# Tuning a minibinder against UPF0178 protein Plav_1521

Target, Plav_1521: MTEIYVDADACPVKDEAVKVAERHGLTVHIVSNSGMRPTGHPLVKQVVVPAGPDVADDWIAERAGPQDIVITGDIPLAARALEKGAAALGHDGRPFTQDSIGMALAMRDLMRELRETGQSKGGGPAFSKEDRSRFLRSLEDTVQAIRRRPPP

Starting binder, 94 residues: SKLSKKELKKLIREAIKEGKRLKGKGLKGKRTIYEIRTRYDKKEDTYTVKVKGDMDFEYIFVEPKLIAEFLENTIRDPDYDADEENVKVIIENQ

Backbone model:
């Protein structure tokens, strides 16, 4: 059965993920190093891991499988999820694919290098209401696509 | 990664006691916790902690000290409270 894994670090769409999961009766794992305030929602499982680089990512990547969805802004985690056969969505609702992930990684590395040398100010667009709506639609589409897969 | 039932129960009760101490004597939280139920998952090597009270919630912890840290902070928060002597602490069998 499909489960949703949310990398909670800097994730603006946790509530949106829960809304889609509730509609479909799916479990949502919200993974963080501190635990977030209780929501009381029966489909939400808050997973508390130790602080540290990559600890939450490792926990998610070890568990995500071909029927699952990983929600993350961390491109390396998205790549690991795709290697496990999971769907991977960014916070803006854009799906990561095997075809696009290499370019996404290269662009992230380039932008980091430019910031470190002072050749780019950074500062992409703010997260918008349209980004939330796109995320809701994309996650819904992803759930529906998984449900339409023929059984193995 | 796993504690005995006795050790885990002691850890939980000590965390609640410390959270109450840090909150301050005589101060009450808005929502009372009546039961804390734990289950160790051997397959995942994790602890599921179900909290029942004025609001029910569930967390998964990958190690026992995170349970203690979470409960201490939760009880310290003005939104939550527990009677350290009367809250039920249940350690389920696997």
């Amino acid at each position: 059965m499909t489960e949703i894994y949310v990398d909670a670090d800097a994730c603006p769409v946790k509530d949106e993920a829960v809304k889609v999961a509730e509609r479909h009766g799916l479990t949502v794992h919200i993974v963080s190093n501190s635990g977030m305030r209780p929501t009381g929602h029966p489909l939400v499982k808050q997973v508390v891991v130790p602080a540290g680089p990559d600890v939450a990512d490792d926990w998610i990547a070890e568990r995500a499988g071909p029927q699952d969805i990983v929600i993350t802004g961390d491109i390396p985690l998205a790549a690991r999820a795709l290697e496990k056969g999971a769907a991977a969505l960014g916070h803006d609702g854009r799906p990561f694919t095997q075809d696009s992930i290499g370019m996404a990684l290269a662009m992230r590395d380039l932008m980091r290098e430019l910031r470190e040398t002072g050749q780019s100010k950074g500062g992409g667009p703010a997260f918008s209401k349209e980004d939330r709506s796109r995320f809701l639609r994309s996650l819904e589409d992803t759930v529906q696509a998984i449900r339409r897969r023929p059984p193995p | 990664s796993k504690l005995s039932k006795k050790e885990l129960k002691k850890l939980i009760r000590e965390a609640i006691k410390e959270g109450k101490r840090l909150k301050g004597k005589g101060l009450k939280g808005k929502r009372t916790i009546y039961e804390i139920r734990t289950r160790y998952d051997k397959k995942e090597d994790t602890y599921t902690v179900k909290v029942k009270g004025d609001m029910d919630f569930e967390y998964i912890f990958v190690e026992p000290k995170l349970i203690a840290e979470f409960l201490e902070n939760t009880i310290r928060d003005p939104d939550y409270d527990a009677d350290e002597e009367n809250v039920k602490v249940i350690i389920e069998n696997q």

The site comprised the target's K45–V49 strand, P50 just beyond it, the M36–G40 loop, and helical residues W59 and R63. The binder's third strand paired with the target strand through backbone hydrogen bonds from binder I60 and the nearby loop residue V62. Salt bridges to target R37 and R63 flanked this pairing.

All structures and binding effects here were predicted, not measured, and may be mistaken. Each step modified the best design so far, called the template.

## Step 1: M55->Y/Y59->M/T74->I

Binder loop residue M55 rested on target P38. Binder Y59, in the third strand, touched target P38, Q46 and V48 and hydrogen-bonded to Q46 and the M36 backbone. T74, in the binder's second helix, had no steady contact. With these changes included, the binder was predicted to far outbind the starting design, and it became the template.

Y55 lay against target T39 and hydrogen-bonded to its backbone, M59 touched target P38 and Q46, and binder I74 and F70 both reached P38. Binder I60 met target K45, which lost its salt bridge to binder E58, and binder R31 came near the like-charged target R37. A more hydrophobic enclosure of the proline may have outweighed the lost polar bonds, though no change was tested alone.

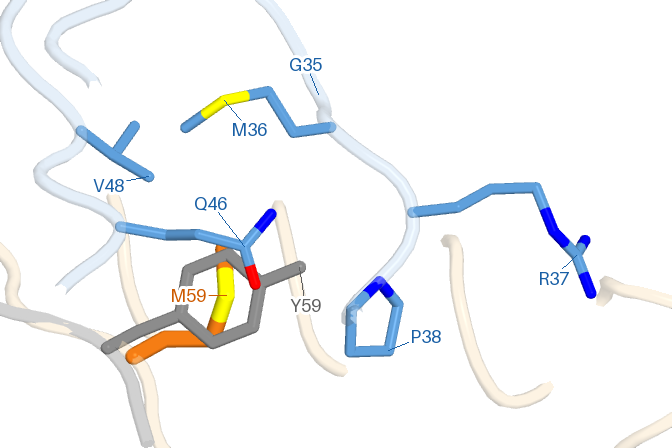
Y59->M beside target G35–P38, Q46 and V48, with the old side chain gray, the new one orange and target residues blue. Here and below, any dashes link polar atoms that lie close in one sampled model; the text counts only contacts that most of the models share.

## Step 2: F61->Y

F61, in the binder's third strand, leaned on target V48. The variant's predicted affinity was far lower than the template's, and it was dropped.

No reliable bound arrangement emerged. Tyrosine adds only a hydroxyl, so the cost may have come from placing a polar group in tight, nonpolar surroundings.

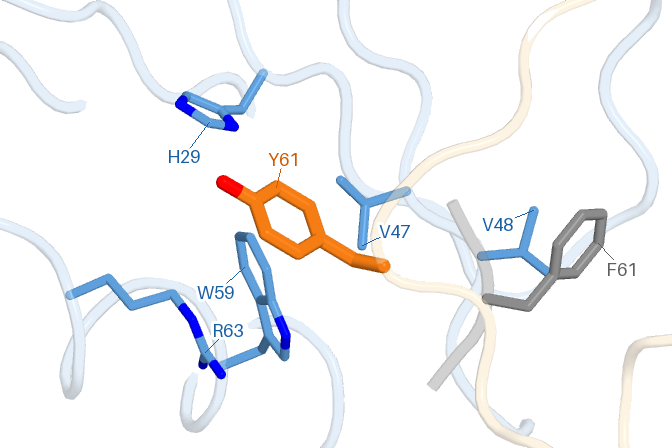
F61->Y laid onto the template's pose, with target H29, V47, V48, W59 and R63.

## Step 3: Y55->M/V62->W/Y80->I

All three sat in binder loops. Y55 bonded to the target T39 backbone, V62 paired with target V48 and touched V49 and P50, and Y80 grazed target R37 and P38. Against the target, the trio made for a much worse predicted binder, so the template stayed.

The variant could not be placed with confidence. Tryptophan may have crowded the end of the paired strands, but its effect could not be separated from the others.

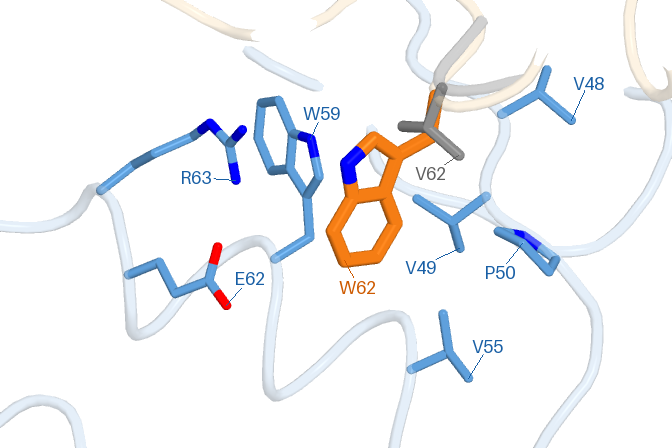
V62->W with target V48, V49, P50, V55, W59, E62 and R63.

## Step 4: T46->Y

T46, in the binder's second strand, only brushed target W59. What the change did, basically, was reduce modelled binding sharply, and it was set aside.

Y46 settled against target W59, but binder Y55 lost its hydrogen bond to target T39, and binder D79 its salt bridge to target R37. Binder R31 also moved away from that arginine. The larger ring perhaps shifted the binder, gaining one contact at the expense of the target loop.

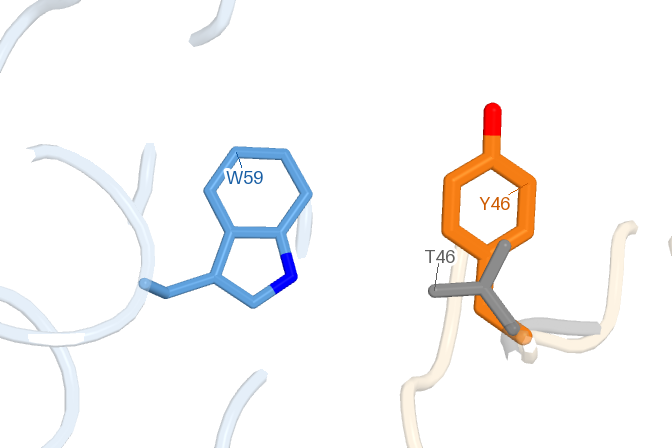
T46->Y next to target W59.

## Step 5: I60->E/F61->K/L66->G

Besides pairing with the target backbone, binder I60 touched target K45 and V47. F61 met target V48, and L66, in the binder's second helix, covered target V48, V49 and P50. As long as it carried these changes, the binder was expected to fall far short of the template, which was retained.

No dependable complex was obtained. Two charges and a glycine probably stripped away the nonpolar surface that matched the target's valines, and glycine may also have loosened the helix.

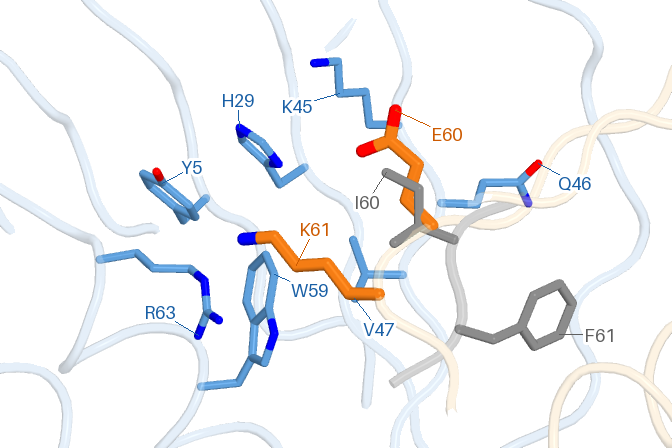
I60->E/F61->K laid onto the template's pose, with target Y5, H29, K45–V47, W59 and R63.

## Step 6: K6->E

K6, in the binder's first helix, made no lasting target contact. Seemingly, the variant's computed affinity was about the same as the template's, and the change was not kept.

E6 also stayed clear of the target, which likely explained why charge reversal mattered little. Binder M59 lost touch with target P38 at no evident cost.

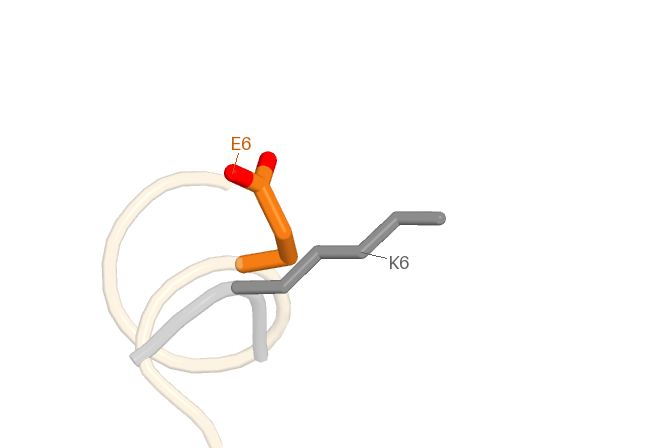
K6->E, with no target residue near enough to draw.

## Step 7: F70->Y

F70, in the binder's second helix, sat against target P38. The change made for an essentially unchanged binder in the prediction, and the template kept F70.

Y70 instead hydrogen-bonded to the target M36 backbone, while binder Y55 reached target P38 and binder M59 reached target V48. The hydroxyl had found a partner, which plausibly repaid the cost of taking it out of water.

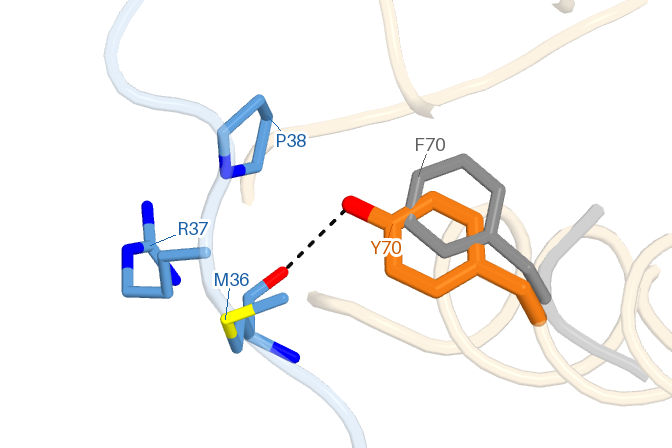
F70->Y with target M36, R37 and P38.

## Step 8: E44->S/F57->W/F61->L

Binder loop residue E44 formed a salt bridge with target R63, while third-strand F57 and F61 touched target P38 and V48, respectively. What the combination did was cut predicted binding heavily, and it was discarded.

S44 scarcely reached target R63. W57 and L61 kept their predecessors' partners, but binder I60 left target K45 and binder R31 drew away from target R37. The missing salt bridge and altered side-chain shapes could each have contributed.

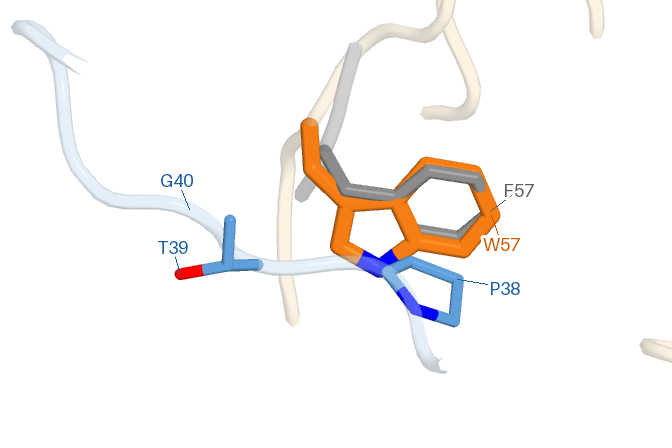
F57->W with target P38, T39 and G40.

## Step 9: V62->L

V62, just past the binder's third strand, shared a backbone hydrogen bond with target V48 and touched V49 and P50. With leucine included, the binder was predicted to outbind the template, and it became the new template.

L62 preserved those contacts and extended to target W59. The hydrogen bond from binder Y55 moved from the backbone of target T39 to that of G40. Leucine's extra reach probably filled nonpolar space beside the tryptophan without disturbing strand pairing.

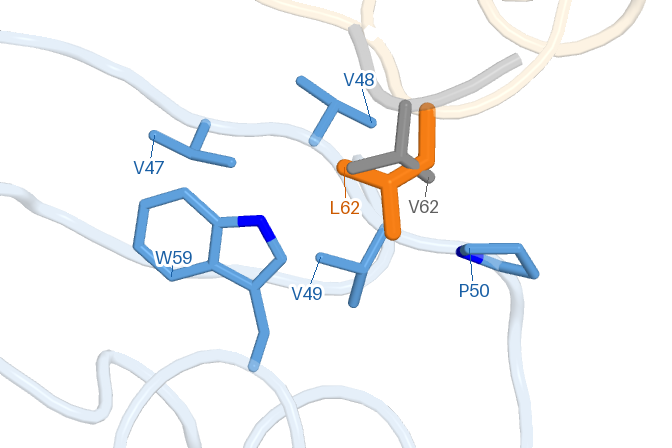
V62->L with target V47–P50 and W59.

## Step 10: E44->K/F57->W/E63->G

Binder E44 paired with target R63, F57 rested on target P38, and the binder's loop residue E63 lay against target P50. Compared with the template, the variant had lower predicted affinity and was not carried forward.

K44 lost the salt bridge and only skimmed the arginine, G63 made no steady contact, and W57 stayed on target P38. Binder M59 lost a contact with target M36. Charge reversal and the loss of packing at target P50 were plausible causes, though neither was isolated.

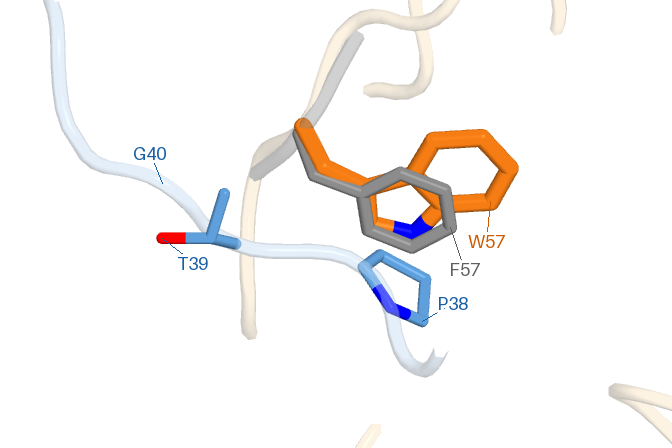
F57->W in this variant, beside target P38, T39 and G40.

## Step 11: E44->D/F61->Y/I74->V

In the template, E44 bridged to target R63, F61 touched target V48, and I74 touched target P38. Against the target, these changes made for a far worse modelled binder, and the template stood.

D44 kept the salt bridge and Y61 still met target V48, but the shorter V74 no longer reached the proline. Given step 2, the tyrosine was a likely contributor, possibly compounded by that gap.

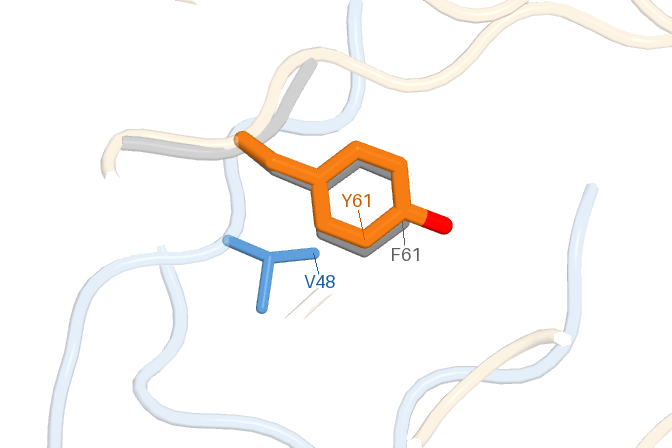
F61->Y with target V48.

## Step 12: T38->V

T38, in the binder's first strand, had no persistent target partner. What valine did, basically, was leave predicted binding about where it was, so T38 remained.

V38 made no steady contact either. Both residues are beta-branched and suit strands, which probably made the swap easy to absorb.

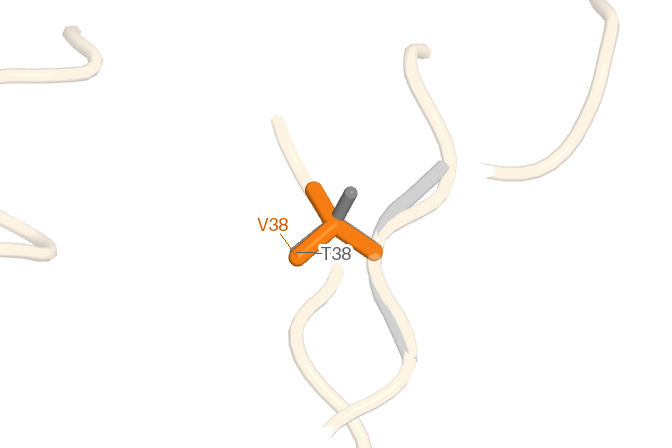
T38->V, with no target residue within drawing distance.

## Step 13: L27->K

L27 lay in a binder loop without engaging the target. With lysine there, the binder was expected to track the template closely, and the change was not adopted.

K27 likewise found no target partner, so its charge was presumably accommodated by solvent.

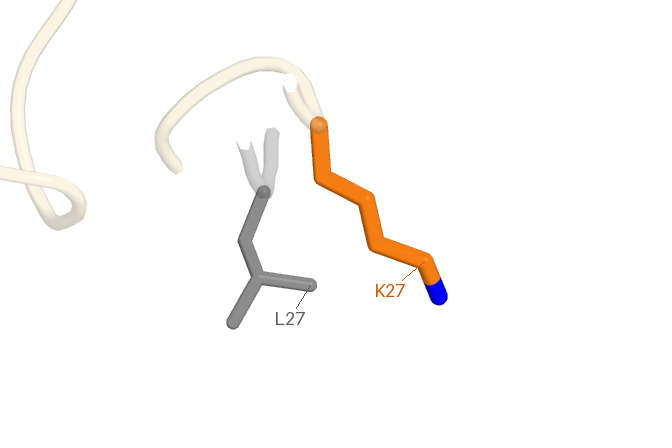
L27->K, with no target residue close enough to show.

## Step 14: L62->W

Binder L62 held the backbone hydrogen bond to target V48 and touched V49, P50 and W59. The variant's computed affinity was far below the template's, and leucine stayed.

W62 kept all of these and added target V55, but binder M59 came away from target M36 and P38. The bulky ring may have levered the binder off that loop. With steps 3 and 9, this suggested room for a little more than valine, but not for tryptophan.

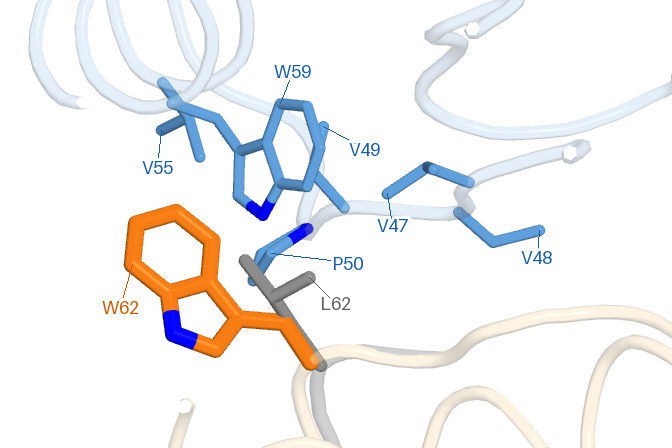
L62->W with target V47–P50, V55 and W59.

## Step 15: F61->Y

Binder F61, resting on target V48, was changed alone in the template carrying L62. Tyrosine made for a much weaker predicted binder and was not kept.

Y61 still touched target V48, while binder I74 lost target P38. The local contacts did not explain so large a drop, though a poorly accommodated hydroxyl would fit steps 2 and 11 as well.

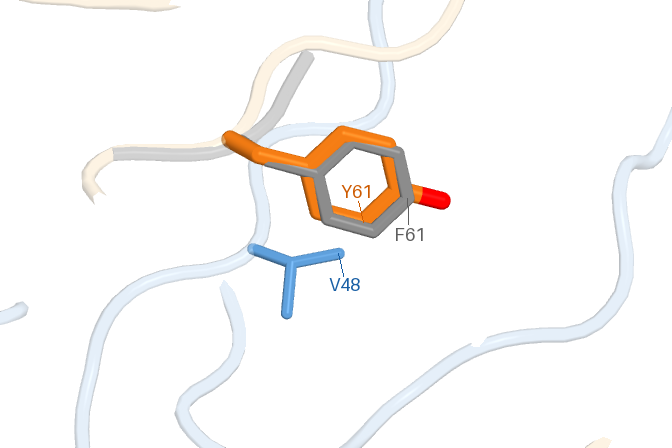
F61->Y beside target V48.

## The best design

The step 9 design, carrying M55->Y/Y59->M/V62->L/T74->I, was the best overall. It was predicted to bind far better than the start, with a confidently modelled interface.

Final sequence: SKLSKKELKKLIREAIKEGKRLKGKGLKGKRTIYEIRTRYDKKEDTYTVKVKGDYDFEMIFLEPKLIAEFLENIIRDPDYDADEENVKVIIENQ

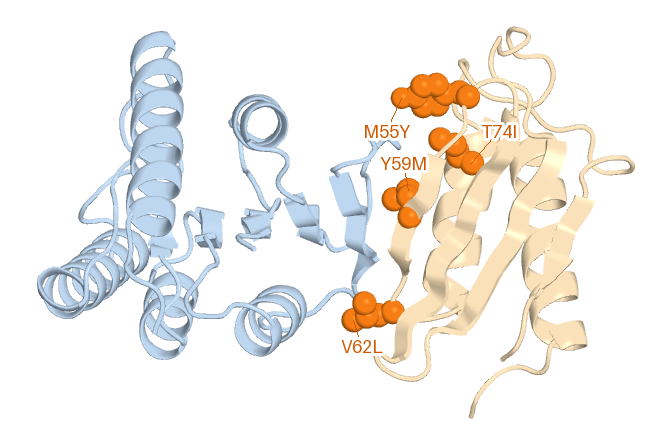
The whole final complex, with the target pale blue, the binder pale orange and side chains that differ from the start as orange spheres.

## What the target wanted from a binder

The predictions favored strand pairing covered by well-fitted hydrophobic side chains. Binder I60 and L62 supplied the backbone bonds and, with F61 and L66, covered target V47–P50. Position 61 did best as phenylalanine, and position 62 as leucine, long enough to reach target W59.

Around target P38, the favored design placed nonpolar binder F57, M59, F70 and I74, with Y55 bonding to the target loop's backbone. Tyrosine was tolerated at binder position 70. Acidic residues met the arginines, binder E44 at target R63 and binder D77 and D79 at target R37, although none was tested alone.

The predictions argued against tyrosine at binder position 61 or 46, tryptophan at 62, and jointly replacing the hydrophobic residues at 60, 61 and 66 with charges and glycine. Changes away from the interface, at 6, 27 and 38, offered little. Added bulk was disfavored where a new contact came with a looser hold on the target's M36–G40 loop.